An isoleucine flanked by an arginine and a glutamine marks this helical site on a CobQ/CobB/MinD/ParA nucleotide binding domain-containing protein from Actinomycetaceae. An 89-residue minibinder faces it with strands and loops.

Target: MRVILKVEDQANEVVRVLQLMGHTFEWFGESVPEPGDLLIVEDESGPAGVGPGVNVVRLGVDVVLPGGEAQLMRIIDAGFASGRFATVVFAGVRGGVGTTSALARAAKGLRHESVFVLDLGDDPTLRVALADTRVTLLTWDDVNICEDVVLSRLPRGILAVVGANGCSPPQIAQVAPLVRALRRVGPVLIDTGKWTRQAAQFCAHEDARPVLLGKARTARIQVEVARQRLVDFGLADRAVWLPKNPKLKDLEVACAR

Starting binder: MSLKEFLEEYLPGVDISDLAKYAKQTKRDDDAYLVLLNIPENGKVLGFEYDKKTGKASVNVFDSDEEFIAENPLSPEDTARMLETLANL

All structures and outcomes here are computed predictions, with nothing measured at the bench. Each mutant is compared with the parent, the best design so far. Residues numbered up to 89 below are the binder's, and higher numbers are the target's.

## Positions 62 and 68

Q: What does F62L/F68Y do?

A: It ranks worse than the parent. Strand residue F62 rests against the target's Q222 and V225, while the smaller leucine reaches only V225. In the nearby loop, tyrosine only grazes Q222, and E71 loses its hydrogen bond to that glutamine. Poorer coverage of Q222 may explain the drop.

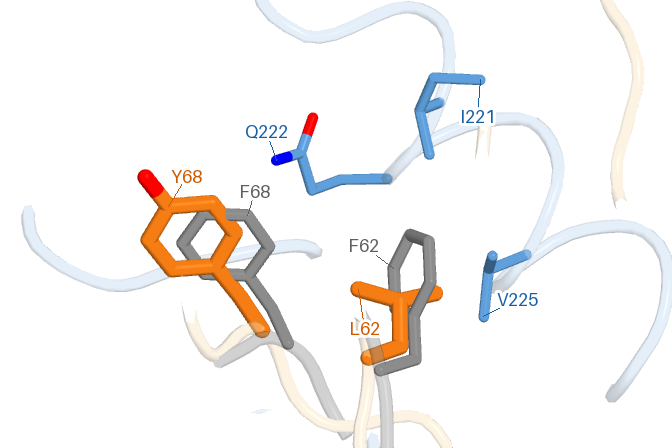
F62L/F68Y beside I221, Q222 and V225, with old side chains gray, new ones orange and target residues blue. Dashes in these pictures mark polar contacts in a single prediction; only those that persist from model to model count as bonds in the text.

## Positions 34 and 36

Q: How does L34F/L36W fare?

A: Computed binding goes down sharply. Both strand leucines lie against I221, with L34 also touching E224 and L36 touching V225. The mutant has no reliable placement on the target, perhaps because the rings are too bulky.

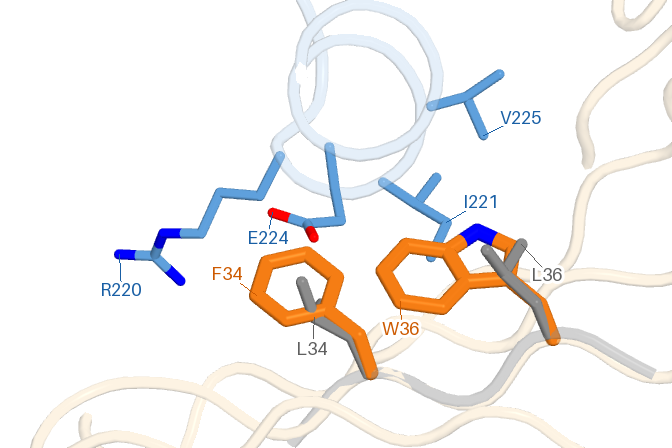
L34F/L36W, overlaid on the parent's pose, near R220, I221, E224 and V225.

## Positions 32 and 56

Q: What happens with A32E/K56E?

A: It scores far below the parent. A32 sits against R220, and K56 has no lasting target contact. Glutamate could in principle pair with the arginine, but no dependable complex emerges to show what either substitution does.

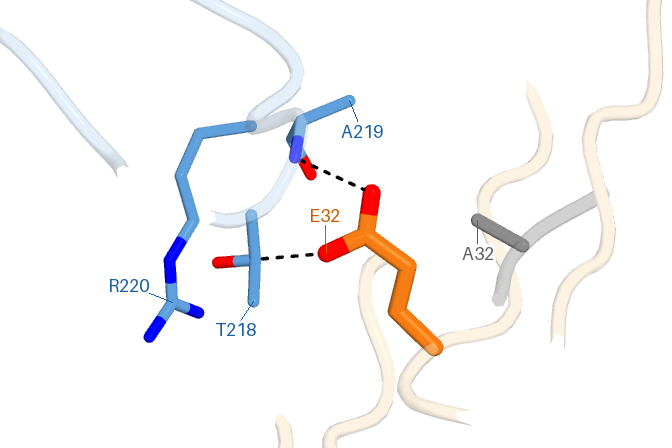
A32E near T218, A219 and R220.

## Position 34

Q: And L34I on its own?

A: It ranks much lower, with its position on the target uncertain. Isoleucine matches leucine in size and greasiness but branches closer to the backbone, so the fit against I221 and E224 probably depends on shape.

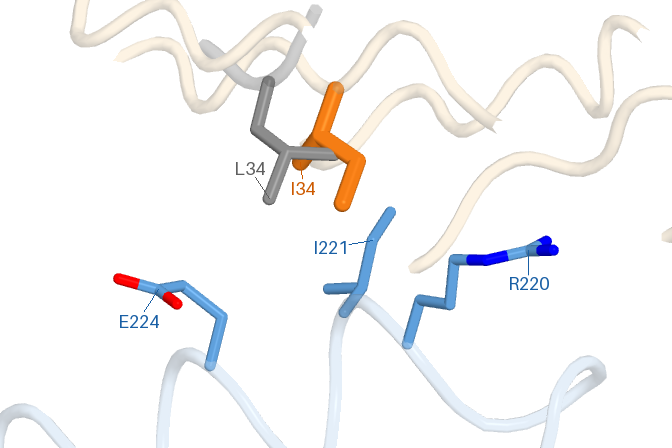
L34I beside R220, I221 and E224.

## Position 67

Q: What does E67D change?

A: Computed binding goes up, and this mutant becomes the parent. Like glutamate, aspartate touches T196, hydrogen-bonds to the R197 backbone and forms a salt bridge with R229. D65 now leans on R197 too, so the shorter side chain may draw this binder loop closer.

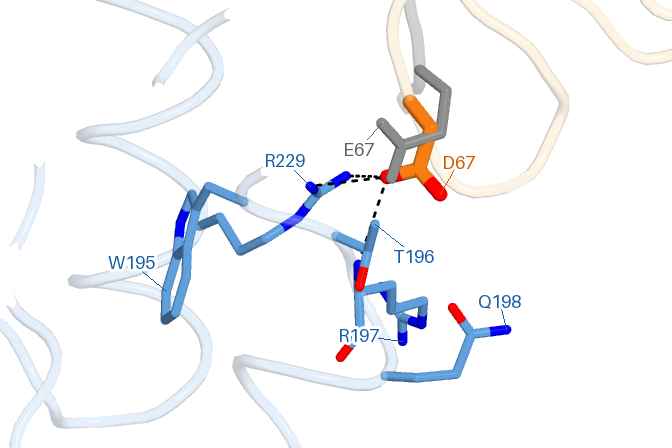
E67D among W195, T196, R197, Q198 and R229.

## Positions 25 and 32

Q: Where does Q25F/A32G land?

A: It ranks higher, and both substitutions carry forward. Strand position 25 goes from no regular contact to laying a ring against E224, while glycine nearly gives up alanine's contact with R220. K27 loses its salt bridge to E224 and trades one positive neighbor, R227, for another, R220. Neither substitution can be credited alone.

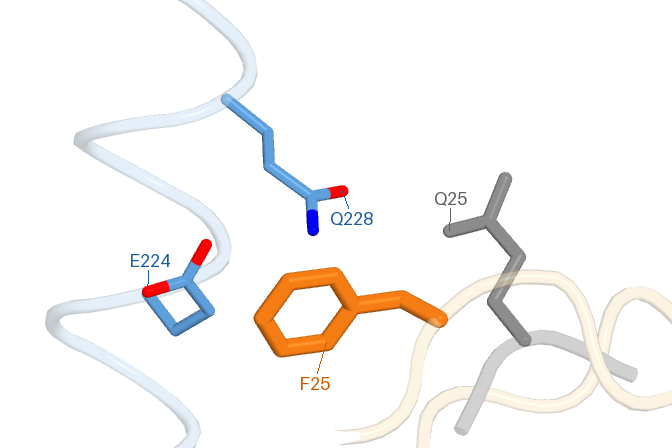
Q25F beside E224 and Q228.

## Positions 66 and 87

Q: What comes of E66W/A87E?

A: It ranks far worse. Loop position 66 keeps its backbone hydrogen bond to R229, and tryptophan adds packing against V225. Position 87 makes no consistent contact in either form. The contacts do not explain the fall.

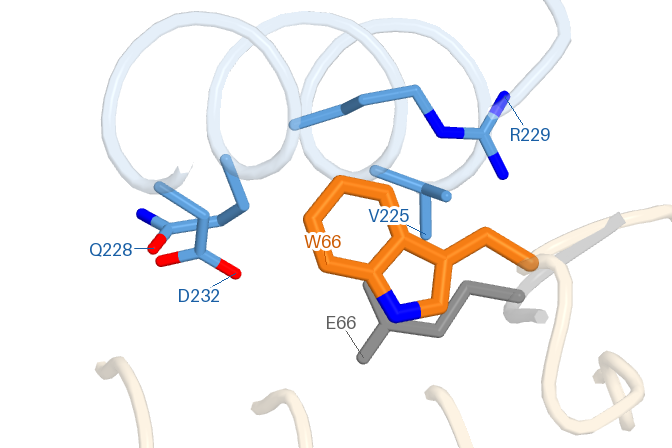
E66W near V225, Q228, R229 and D232.

## Position 66

Q: What about E66W alone?

A: This also scores well below the parent, with the same V225 contact and backbone bond. Tryptophan is enough to cause a large drop in this parent, for reasons the contacts leave unclear.

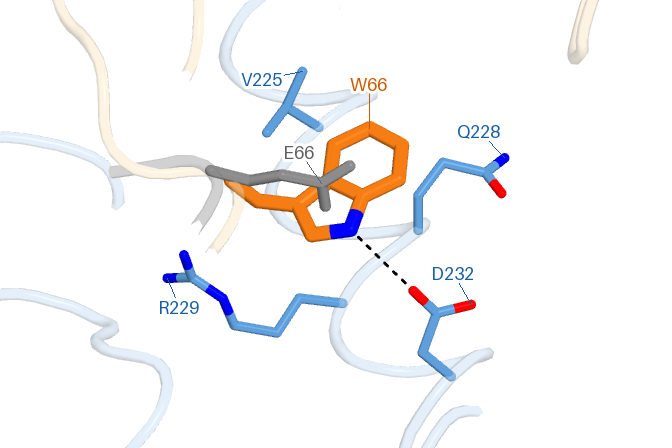
E66W as a single substitution, near V225, Q228, R229 and D232.

## Positions 60 and 62

Q: How does N60K/F62I compare?

A: Computed binding goes down steeply, and the binder cannot be placed reliably. In the parent, strand residue N60 touches I221 and hydrogen-bonds to Q222, while F62 covers Q222 and V225. Losing the amide, losing the ring or adding positive charge near an arginine-rich surface could each hurt.

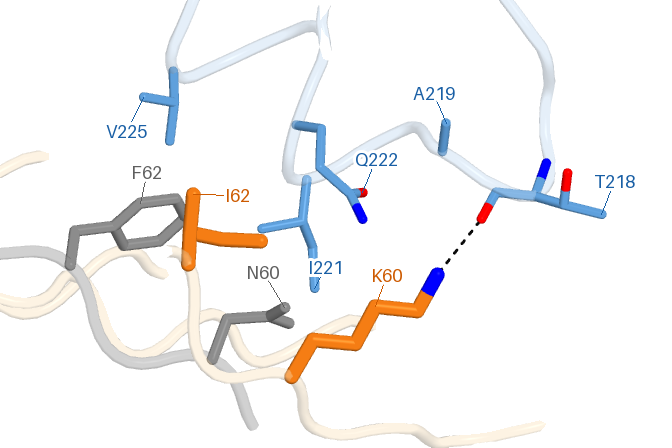
N60K/F62I near T218, A219, I221, Q222 and V225.

## Positions 23, 31 and 66

Q: What does A23P/D31Q/E66W do?

A: It scores above the parent and replaces it. Loop position 23 stays clear of the target, while Q31 settles against R220, which aspartate only brushed. W66 rests on V225, now without the backbone bond to R229.

F62 gains I221 and F68 gains K194, while F25 leaves E224, L36 leaves V225 and N60 leaves I221. Since E66W alone ranks far lower, its companions may shift the binder into a fit that accommodates the ring.

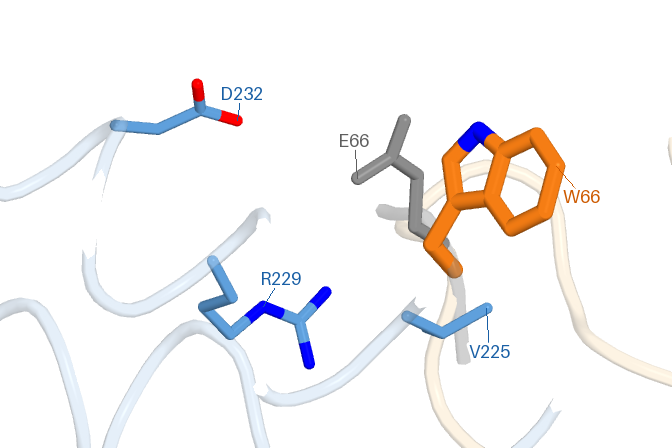
E66W beside V225, R229 and D232.

## Positions 29, 34 and 71

Q: How does D29E/L34R/E71Q turn out?

A: It ranks much worse, with no trustworthy binding arrangement. In the parent, D29 pairs with R220, L34 lies against R220 and I221, and E71 pairs with R94 while hydrogen-bonding to Q222. Placing an arginine beside R220 is one plausible problem, and removing the charge facing R94 is another.

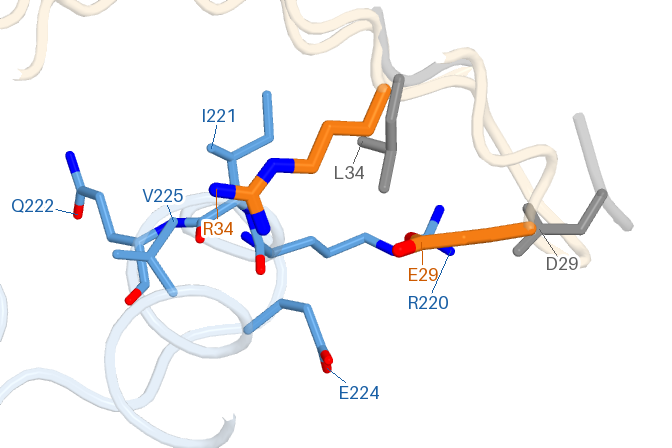
D29E/L34R, superimposed on the parent's pose, near R220, I221, Q222, E224 and V225.

## Positions 32 and 72

Q: What is the effect of G32A/N72V?

A: Computed binding goes down. Alanine restores packing against R220, and strand position 72 still has no stable contact. The I69 backbone gains a hydrogen bond to K194, but the D29–R220 salt bridge and N60–Q222 hydrogen bond disappear, which may outweigh the gains.

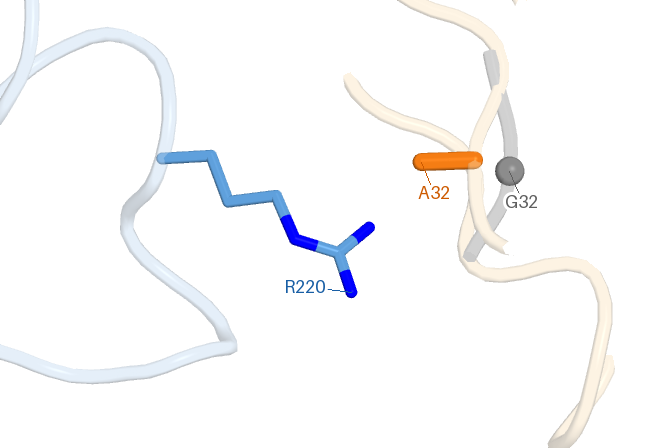
G32A next to R220.

## Positions 62, 67 and 68

Q: Where does F62Y/D67E/F68G rank?

A: Far lower than the parent, and its docking is uncertain. Tyrosine adds a hydroxyl to the ring covering I221, Q222 and V225. Glycine removes the ring lying against R94, K194 and Q222, and D67E reverses an earlier gain. Any of these could contribute.

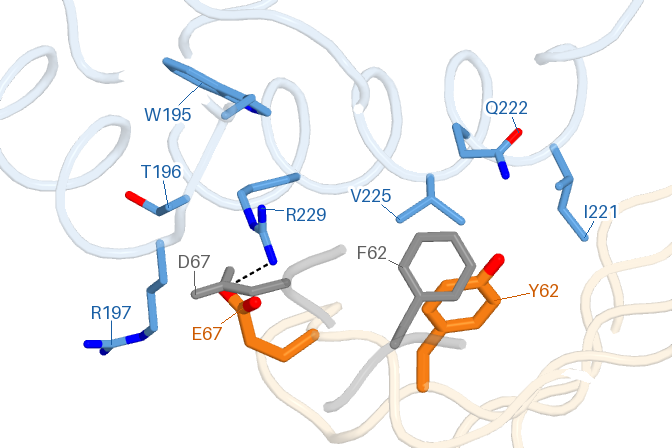
F62Y/D67E near W195, T196, R197, I221, Q222, V225 and R229.

## Positions 31, 47 and 60

Q: What happens with Q31E/G47V/N60S?

A: It scores far below the parent. E31 turns a packing contact with R220 into a salt bridge, and strand residue V47 meets I221, which glycine hardly reached. S60 still hydrogen-bonds to Q222 but no longer packs against it. L34 also loses R220, L36 loses I221 and E49 loses A219, suggesting that the new contacts come at the expense of the existing fit.

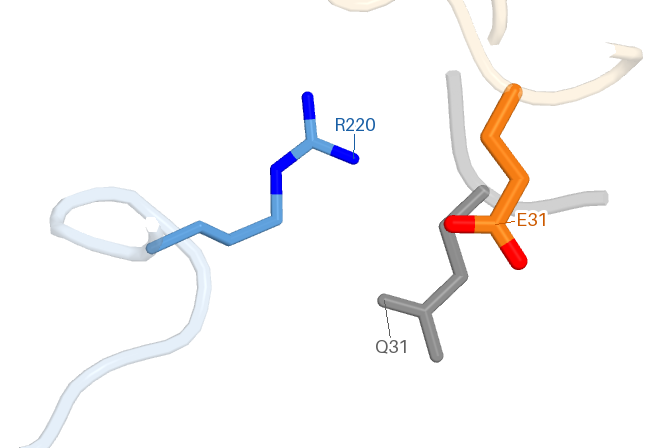
Q31E beside R220.

## Isoleucine at position 66

Q: How does W66I fare?

A: Computed binding goes down a long way. Isoleucine still touches V225, the backbone bond to R229 returns, and K27 again pairs with E224. However, F62 loses I221 and F68 loses K194, so the large ring may help hold this parent's particular fit.

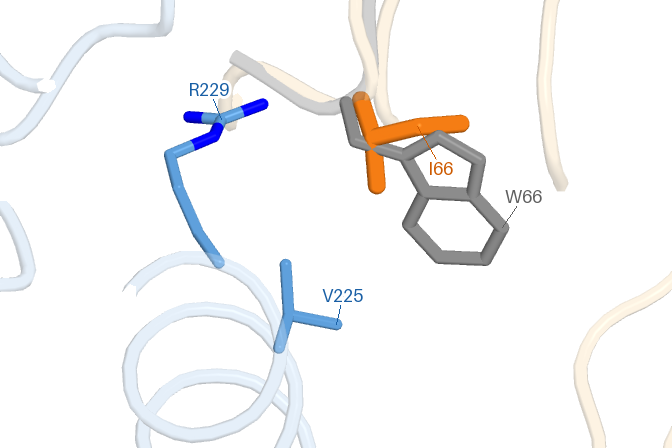
W66I next to V225 and R229.

## Positions 49, 65 and 71

Q: What does E49I/D65V/E71T do?

A: It ranks far worse, and no convincing complex is predicted. Strand residue E49 hydrogen-bonds to the backbone of R220 and I221, which isoleucine's side chain cannot do. D65 rests on R197 and bonds to R229 through its backbone, while E71 links R94 and Q222. Stripping these acids from a positively charged site is probably costly.

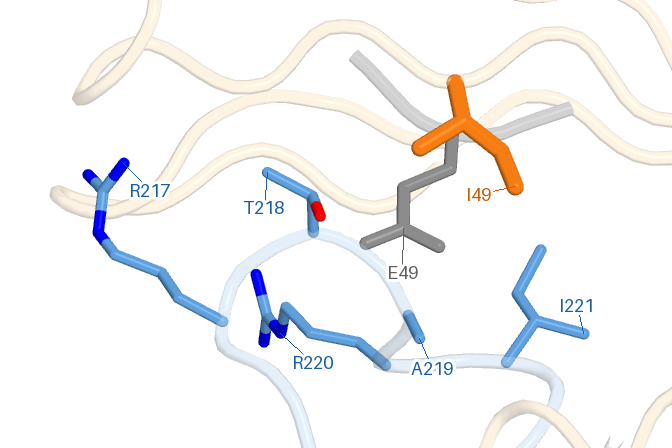
E49I, mapped onto the parent's pose, near R217, T218, A219, R220 and I221.

## Positions 47 and 71

Q: And G47S/E71D?

A: It ranks lower. Serine, like glycine, only skims I221, and aspartate keeps both the R94 salt bridge and the Q222 hydrogen bond. F68 loses contact with Q222, possibly because the shorter acid shifts its surroundings.

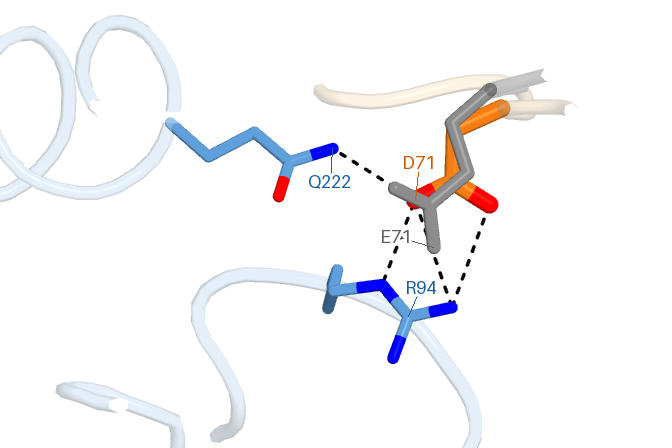
E71D beside R94 and Q222.

## What the target wants

The best design carries A23P/Q25F/D31Q/A32G/E66W/E67D. It ranks far higher than the start, and its interface is predicted with confidence.

Best binder: MSLKEFLEEYLPGVDISDLAKYPKFTKRDDQGYLVLLNIPENGKVLGFEYDKKTGKASVNVFDSDWDFIAENPLSPEDTARMLETLANL

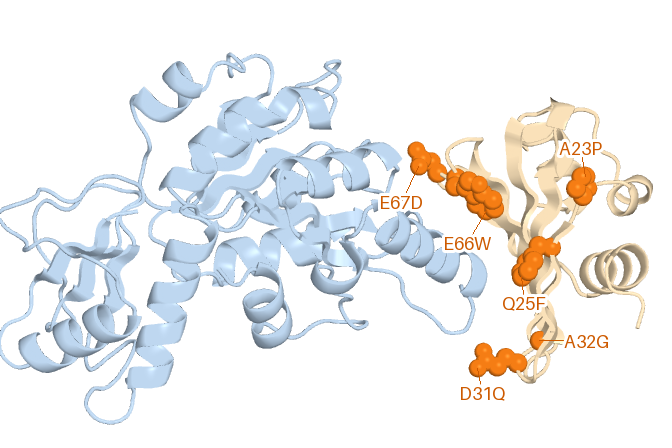
The whole complex, with the target pale blue, the binder pale orange and side chains that differ from the start as orange spheres.

The predictions favor a closely fitted hydrophobic center: L34 and L36 against the target's I221, F62 across I221, Q222 and V225, and F68 against R94, K194 and Q222. Tryptophan at 66 covers V225, but is favored only in the design that also carries P23 and Q31.

Around that center, they favor acids meeting arginines: D29 with R220, D51 with R217, E71 with R94 and D67 with R229, where aspartate outranks glutamate. E49 supplies hydrogen bonds to the backbone of R220 and I221, and N60 and E71 bond to Q222.

They argue against reshaping L34, even to isoleucine, and against shrinking W66 in this design. Mutants that add bulk or positive charge to the central strands, replace the phenylalanines at 62 and 68, or remove the surrounding acids also rank lower, though those substitutions come in combinations. An extra contact or salt bridge does not guarantee better computed binding if the rest of the fit slips.